Biochemist: The target is a HalX domain-containing protein from Aeromonas.

Target sequence: MEVKDEVRKGLEELEAKAKSNRFEIQEYQATFAEYNELRADFPALEATIDSVLRHTSQEFQTLRGRLAAVEEVMRTLGEGR

Starting binder sequence: SRRKKIRLIRVFLRFLKLLQRQLKKIKEEIEELEEEGDEEKEEKYKEAEKALEKEIIKFEKAIAAMEEGDEELLEEVVEEFEQ

Predicted starting complex, target first:
Amino acid sequence: MEVKDEVRKGLEELEAKAKSNRFEIQEYQATFAEYNELRADFPALEATIDSVLRHTSQEFQTLRGRLAAVEEVMRTLGEGR
Amino acid sequence: SRRKKIRLIRVFLRFLKLLQRQLKKIKEEIEELEEEGDEEKEEKYKEAEKALEKEIIKFEKAIAAMEEGDEELLEEVVEEFEQ
């Protein structure tokens, strides 16, 4: 029925958002790991670059936490709360 | 080395791309919240939008400094982050 198709479509969209967030978190972690491999070769700039990345990482983690909370609320609604 | 400096610039460009994707997602969420009339969540997402825009500008400045080899500009960007 038409209502049933709308619910199915909405759940597929929520699943896609959750997969996208997990993919981006993995991509961030891989990028940070590469930074860690490189920073030893730039000791004169290490503190400066670490400060930039530390602040940016904090903002990214905050945003990721907000998106994860939205995903959890939507998952709870899909499970009947 | 020059190769490792180029790799570091690419790492920062990857971080910038991730932040830009998050900004796009937040702008889309804000549009949905405006249609729903959820002013409390809308305000929180607009705060996140402003924070991401500021961080993107700082990353753009850091990347430009690394590409030009201007260590003084990179230090200026770090001072902005610590404020």
């Amino acid at each position: 029925m038409e209502v049933k198709d709308e619910v199915r479509k909405g759940l597929e969209e929520l699943e896609a958002k959750a997969k996208s967030n997990r993919f981006e978190i993995q991509e961030y972690q891989a990028t940070f790991a590469e930074y860690n491999e490189l920073r030893a070769d730039f000791p004169a700039l290490e503190a400066t670059i670490d400060s930039v990345l530390r602040h940016t990482s904090q903002e990214f983690q905050t945003l990721r936490g907000r998106l994860a909370a939205v995903e959890e609320v939507m998952r709870t609604l899909g499970e009947g709360r | 080395s020059r190769r490792k400096k180029i790799r570091l610039i690419r790492v920062f460009l990857r971080f910038l791309k991730l932040l830009q994707r998050q900004l796009k997602k937040i702008k889309e969420e804000i549009e949905e919240l405006e249609e729903e009339g959820d002013e409390e969540k809308e305000e929180k997402y607009k705060e996140a939008e402003k924070a991401l825009e500021k961080e993107i500008i700082k990353f753009e400045k850091a990347i430009a400094a690394m590409e030009e080899g201007d260590e003084e500009l990179l230090e200026e960007v770090v001072e902005e982050f610590e404020q």

Structural biologist: Every structure and binding effect discussed here is computed rather than measured.

Biochemist: What is the expected binding outcome of Leu8Trp + Ala51Gln in the binder?

Structural biologist: Probably diminished binding. The edits put a bulky ring in helix 1 and a polar side chain in helix 2. Neither this variant nor the starting design has a reliable placement on the target, so contacts cannot explain the drop. The start remains the baseline.

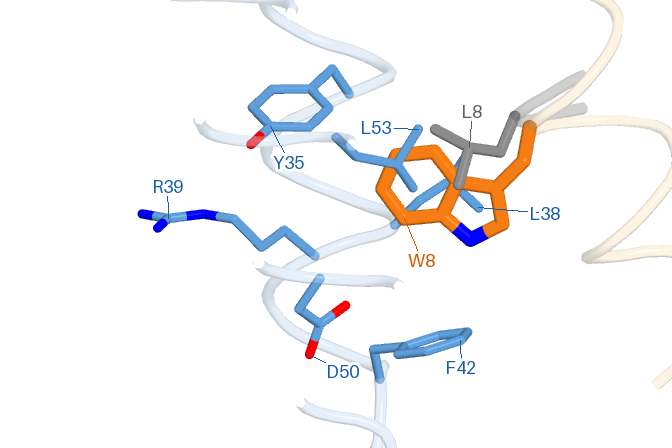
Leu8Trp near target Tyr35, Leu38 and Phe42, with the old binder laid onto the new pose, the old side chain gray, the new one orange and target residues blue. Here and below, any dashes link polar atoms that lie close in one sampled model; the text goes by what most predictions agree on, which may be fewer bonds.

Biochemist: Does Val11His + Phe15Leu impair binding?

Structural biologist: Yes, predicted binding is impaired. Helix 1 gives up some hydrophobic surface, which might matter, but the binder's position stays uncertain. Both edits are dropped.

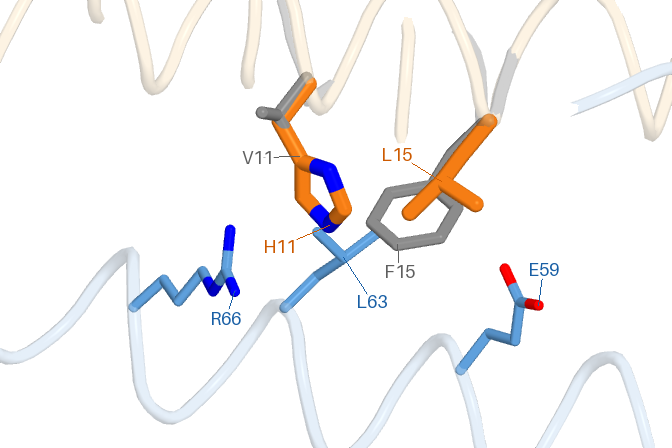
Phe15Leu and Val11His with target Glu59, Leu63 and Arg66, the old binder laid onto the new pose.

Biochemist: How does Arg7Gly + Arg14His alter the interaction?

Structural biologist: The modelled interaction is diminished, so the baseline stays. Helix 1 loses positive charge, and glycine tends to loosen helices, but there is still no dependable complex in which to check either explanation.

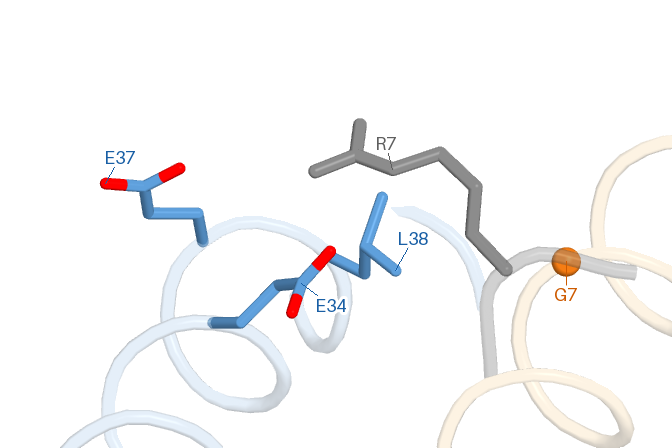
Arg7Gly with target Glu34, Glu37 and Leu38.

Biochemist: What is expected from Glu55Lys + Val78Ala?

Structural biologist: Probably improved binding, and the binder now settles into a definite position. Its Lys55, in helix 2, forms a salt bridge with target Glu59, while its Ala78, in helix 3, rests against target Thr48. Reversing the charge plausibly turns repulsion into attraction, though the two edits' effects cannot be separated. This becomes the baseline.

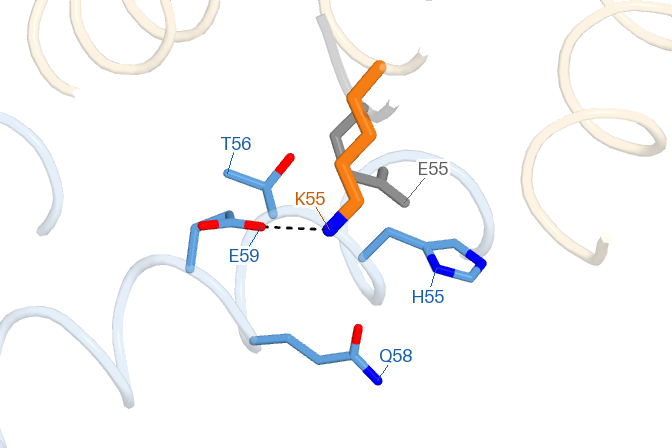
Glu55Lys with target His55, Thr56 and Glu59.

Biochemist: Does Leu18Asn + Arg21Asn weaken binding?

Structural biologist: Yes, in the prediction, and the step is set aside. In the baseline, binder Leu18 lies against target Glu24, Glu27 and Tyr28, while binder Arg21 touches Glu24 and pairs with Glu27. With the asparagines, the placement becomes uncertain. These short, neutral side chains presumably replace neither leucine's nonpolar surface nor arginine's charge.

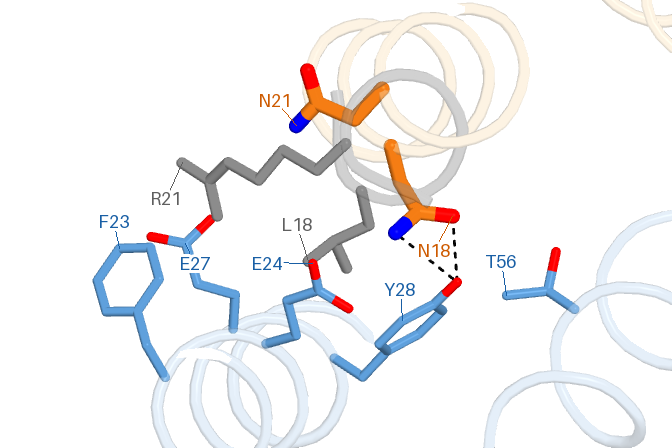
Leu18Asn and Arg21Asn with target Glu24, Glu27 and Tyr28.

Biochemist: What does Arg14Lys + Ala48Arg do to the interaction?

Structural biologist: The computed interaction is enhanced, and both edits join the baseline. Binder Lys14 keeps arginine's contact with target Thr31 and its salt bridge to Glu34. Binder Ala48 has no consistent partner, and its replacement sits near target Arg66, a like charge, so these contacts hardly explain the gain. Elsewhere, binder Leu19 and Phe59 reach target Thr56 and Leu53 respectively, while binder Val11 leaves target Thr31.

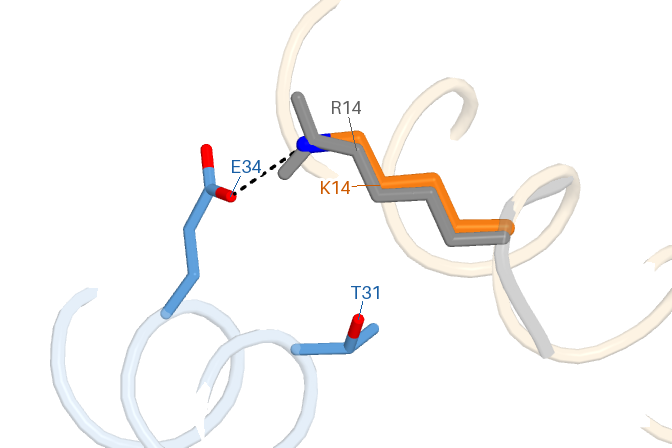
Arg14Lys with target Thr31 and Glu34.

Biochemist: What outcome is expected for Val11Leu + Leu18Pro?

Structural biologist: Probably greatly diminished binding, so neither is kept. Binder Val11 sits against target Glu34 and Tyr35, and binder Leu18 against target Glu27, Tyr28 and Phe60, but the variant has no trustworthy placement. Proline lacks the amide hydrogen a helix needs and may distort helix 1. The larger side chain at 11 could also contribute.

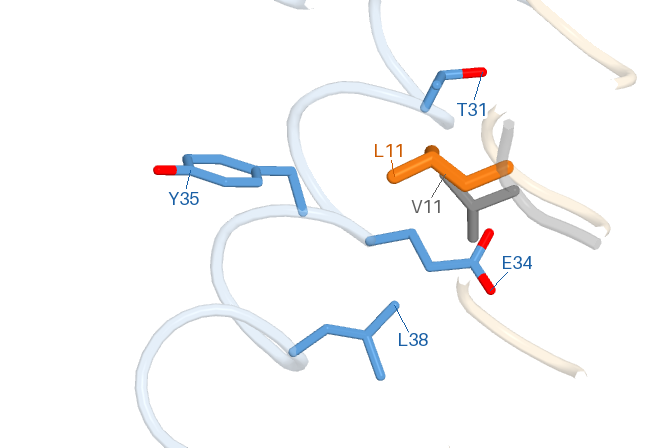
Val11Leu with target Thr31, Glu34, Tyr35 and Leu38.

Biochemist: Does Lys14Ile + Phe15Tyr impair binding?

Structural biologist: Yes, severely in the model; the docking becomes unreliable and the baseline stands. Isoleucine cannot reproduce binder Lys14's salt bridge to target Glu34. Binder Phe15 nestles among target Tyr28, Thr31, Phe32 and Leu53, a largely hydrophobic site where an added hydroxyl might lack room or a partner. Either edit could be responsible.

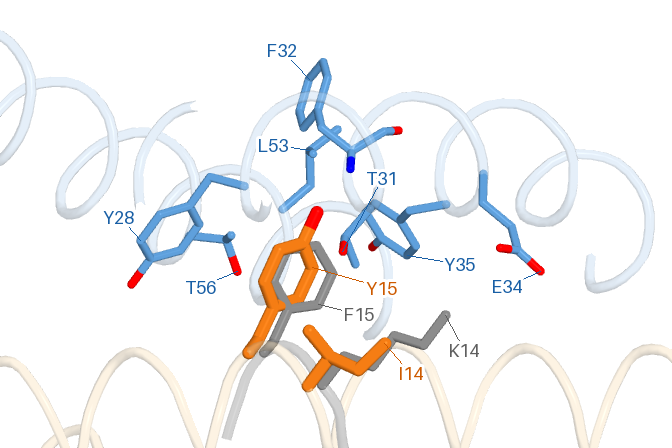
Phe15Tyr and Lys14Ile with target Tyr28, Thr31, Phe32, Glu34 and Leu53.

Biochemist: How does Lys4Ile + Ala78Gln change the interaction?

Structural biologist: The predicted interaction is sharply diminished, and the pair is discarded. Binder Lys4 lies along target Leu38, Asp41 and Phe42, pairing its charge with Asp41. Isoleucine still touches Asp41 and Phe42 but loses Leu38 and the salt bridge. Binder Gln78 keeps alanine's contact with target Thr48 and adds a hydrogen bond to it, apparently without compensating.

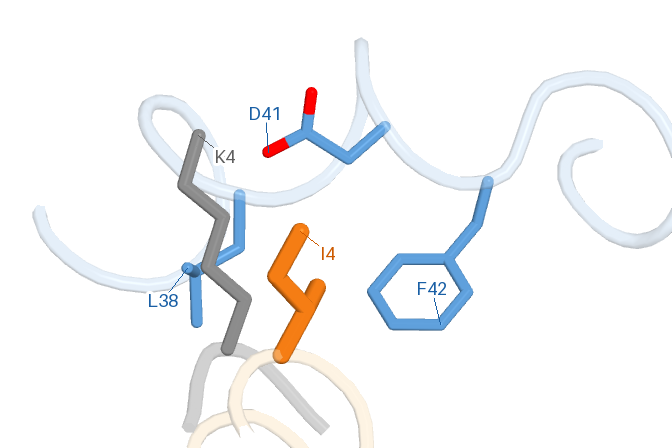
Lys4Ile with target Leu38, Asp41 and Phe42.

Biochemist: What is the expected result of Lys4His + Arg48Tyr?

Structural biologist: Probably diminished binding, leaving the baseline unchanged. Binder His4 hydrogen-bonds to target Asp41 and touches Phe42, but again the salt bridge and Leu38 contact go. Binder Tyr48 escapes the like charge of target Arg66, meets Thr62 and hydrogen-bonds to Glu59. Binder Phe12 gains target Val52, while binder Leu19 loses target Thr56. Both steps at position 4 suggest that lysine's reach and charge matter, though neither isolates it.

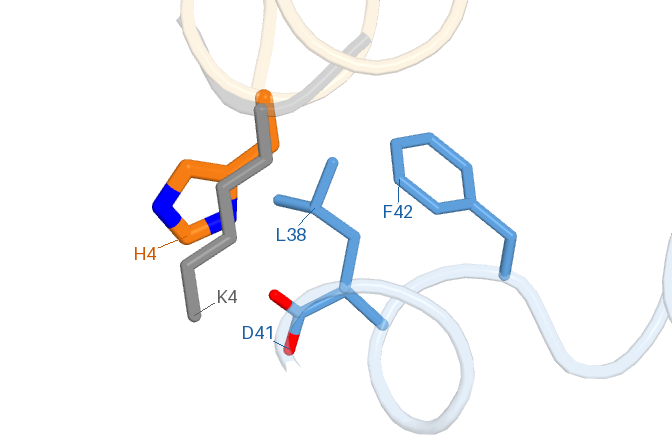
Lys4His with target Leu38, Asp41 and Phe42.

Biochemist: Does Leu8Lys + Leu19Ile harm binding?

Structural biologist: Yes, predicted binding falls steeply, no clear placement survives, and the edits are dropped. Binder Leu8 fits against target Tyr35, Leu38 and Phe42, where burying a charge is likely costly. Binder Leu19 contacts target Thr56 and Glu59, and isoleucine, branching nearer the backbone, may fit there less well.

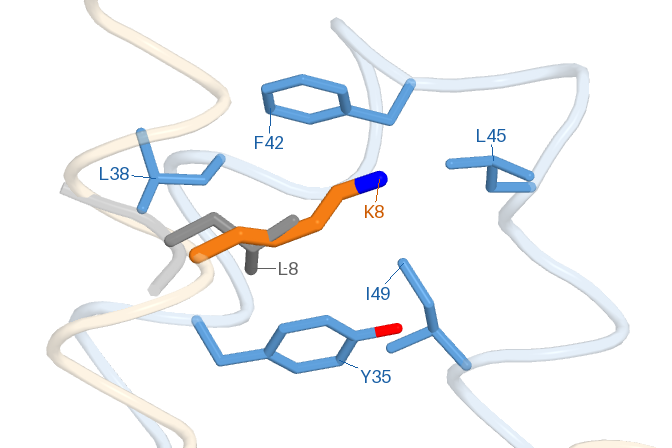
Leu8Lys with target Tyr35, Leu38 and Phe42, the variant laid onto the earlier design's pose.

Biochemist: How does Glu75Val + Phe81Met affect the interaction?

Structural biologist: The modelled interaction is enhanced, giving a new baseline. The edited helix 3 positions offer little explanation: Val75 only grazes target Thr48, as glutamate does, and Met81 keeps phenylalanine's contacts with target Val52 and His55, including a backbone hydrogen bond to His55. Elsewhere, binder Arg21 gains a salt bridge to target Glu24, and binder Gln22 meets target Phe60. Binder Arg7, Lys25 and Leu74 lose their links to target Glu34, Asn21 and Leu45 respectively.

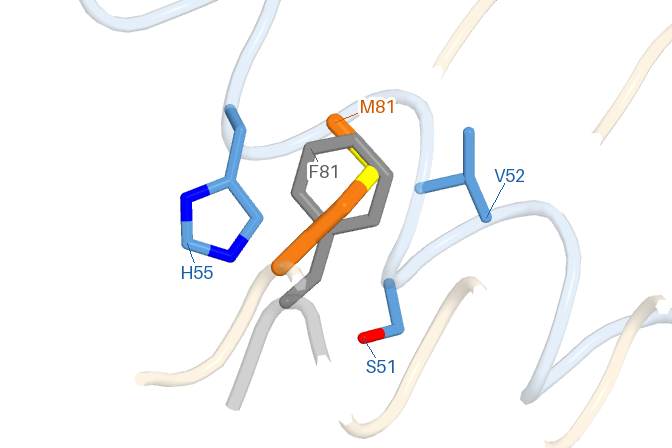
Phe81Met with target Ser51, Val52 and His55.

Biochemist: What is expected of Phe59Lys + Val75Lys?

Structural biologist: Probably much weaker binding, so the baseline holds. Binder Phe59 covers target Val52 and Leu53; lysine trades that for a hydrogen bond to Val52's backbone. Binder position 75 still only brushes target Thr48. The binder shifts, its Arg7 regaining target Glu34 and its Gln22 leaving target Phe60. In this setting, the hydrogen bond may not repay the lost packing.

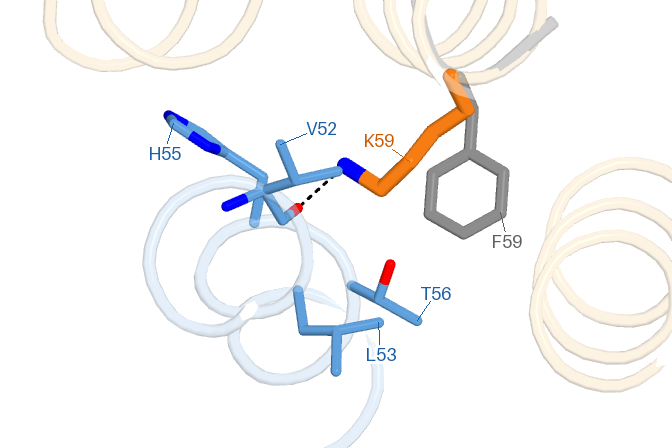
Phe59Lys with target Val52, Leu53, His55 and Thr56.

Biochemist: Does Phe12Ile + Lys14Leu + Leu19Gln + Arg21Ala impair binding?

Structural biologist: Yes, heavily by prediction; the complex becomes uncertain and none is kept. Binder Phe12 loses the ring that meets target Ile49 and Leu53, and binder Leu19 turns polar beside target Thr56 and Glu59. The edits at 14 and 21 remove the charges that pair with target Glu34, Glu24 and Glu27. The damage may well be shared.

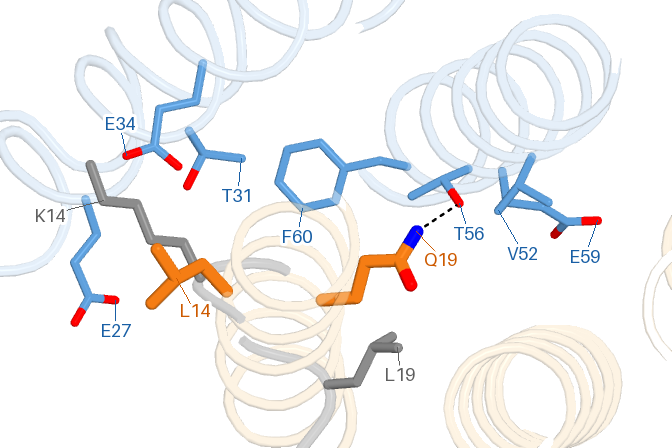
Leu19Gln and Lys14Leu with target Thr31, Glu34, Thr56 and Glu59.

Biochemist: What does Ile6Met + Phe59Lys do to the interaction?

Structural biologist: The computed interaction is greatly diminished, with no dependable docking, and the baseline is retained. Binder Ile6 has no regular target partner, so suspicion falls on losing binder Phe59's contact with target Val52 and Leu53. An indirect effect of methionine remains possible.

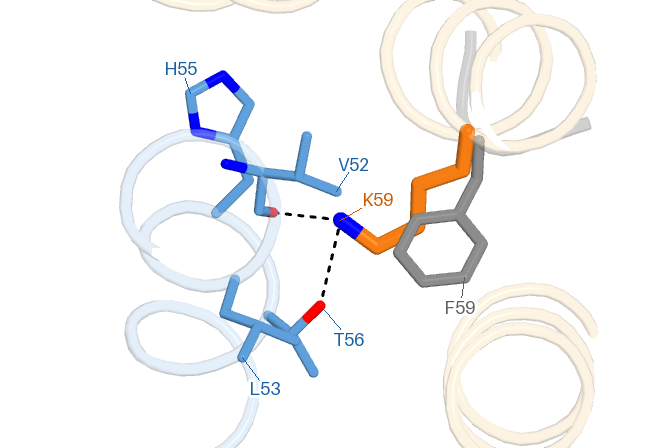
Phe59Lys with target Val52, Leu53, His55 and Thr56.

Biochemist: What is the expected outcome of Phe15Leu + Leu19Ile?

Structural biologist: Probably strongly diminished binding, so both are dropped. Binder Leu15 keeps target Tyr28, Thr31 and Leu53 but misses Phe32, while binder Ile19 loses target Glu59 and scarcely reaches Thr56. Binder Arg21, Gln22 and Phe59 also lose contacts, although binder Arg7, Leu74 and Ala78 gain some. The original side chains seem to fill the middle of the interface better.

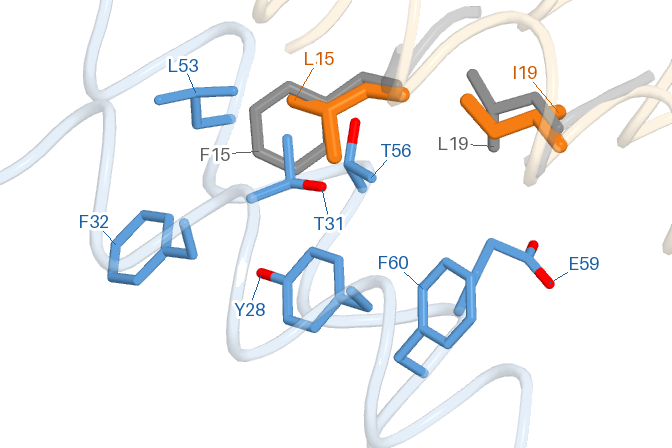
Phe15Leu and Leu19Ile with target Tyr28, Phe32, Leu53, Thr56 and Glu59.

Biochemist: Does Leu13Lys + Phe59Lys + Val75Lys + Met81Leu impair binding?

Structural biologist: No, it improves predicted binding and becomes the baseline. Binder Lys59 gives up phenylalanine's packing but now touches target His55 and hydrogen-bonds to Thr56 as well as Val52's backbone. Binder Leu81 keeps target Val52 and releases His55. Position 13 still has no steady partner, and 75 only skims target Thr48. Binder Phe12 and Phe15 gain target Tyr35. Binder Arg21 adds packing against target Glu24 but loses its bridge to Glu27, and binder Leu52 and Lys55 lose target Glu59.

Phe59Lys + Val75Lys fares badly on its own, so the difference lies with Leu13Lys, Met81Leu or both. Perhaps leucine at 81 leaves Lys59 room beside target His55.

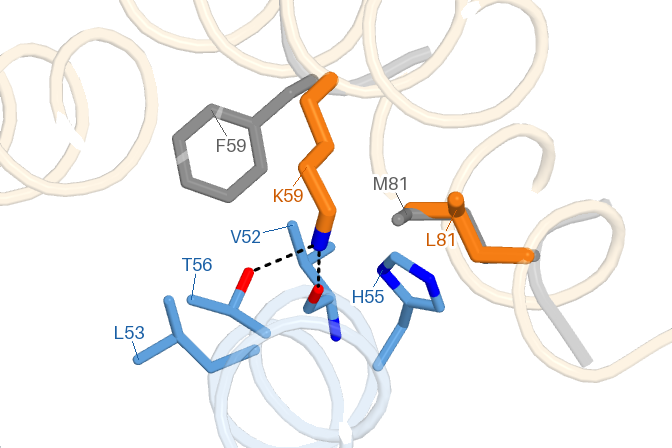
Phe59Lys and Met81Leu with target Val52, Leu53, His55 and Thr56.

Biochemist: Which design is best overall?

Structural biologist: This latest baseline, which has a well-defined modelled interface and is predicted to bind far better than the start. It carries Leu13Lys + Arg14Lys + Ala48Arg + Glu55Lys + Phe59Lys + Glu75Lys + Val78Ala + Phe81Leu.

Final binder sequence: SRRKKIRLIRVFKKFLKLLQRQLKKIKEEIEELEEEGDEEKEEKYKEREKALEKKIIKKEKAIAAMEEGDEELLKEVAEELEQ

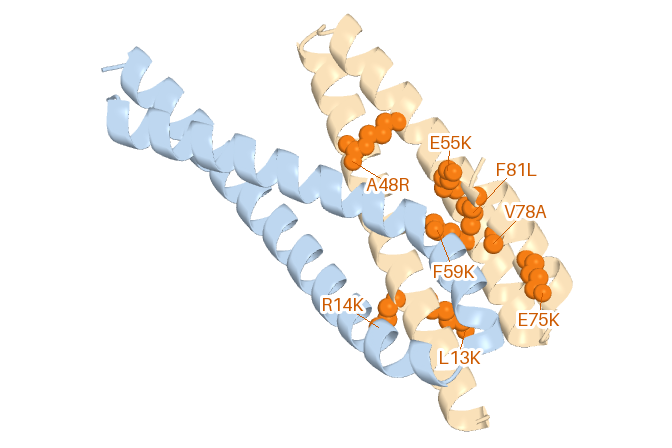
The whole final complex, with the target pale blue, the binder pale orange and side chains that differ from the start as orange spheres.

Biochemist: What does this target want from a binder?

Structural biologist: The predictions favor a hydrophobic stripe along binder helix 1: Leu8, Val11, Phe12, Phe15, Leu18 and Leu19. It covers target Tyr28, Phe32, Tyr35, Leu38, Phe42, Ile49, Leu53, Thr56 and Phe60. Long, positive side chains border it, with binder Lys4, Arg7, Lys14 and Arg21 meeting target Asp41, Glu37, Glu34 and Glu24 respectively.

In helix 2, Arg48 ends up paired with target Glu59, and Lys55 lies against target His55. Binder position 59 suits phenylalanine, or lysine in the company of Lys13, Lys75 and Leu81. A nonpolar residue at 81 covers target Val52, while binder Glu29 and Glu32 pair with target Lys17, and binder Glu82 with target Arg54.

Because the edits come in groups, single positions are less certain than the pattern. The predictions argue against putting charge, polar groups or proline into the stripe, reshaping its side chains even conservatively, and removing the positive charges that face the target's acidic residues.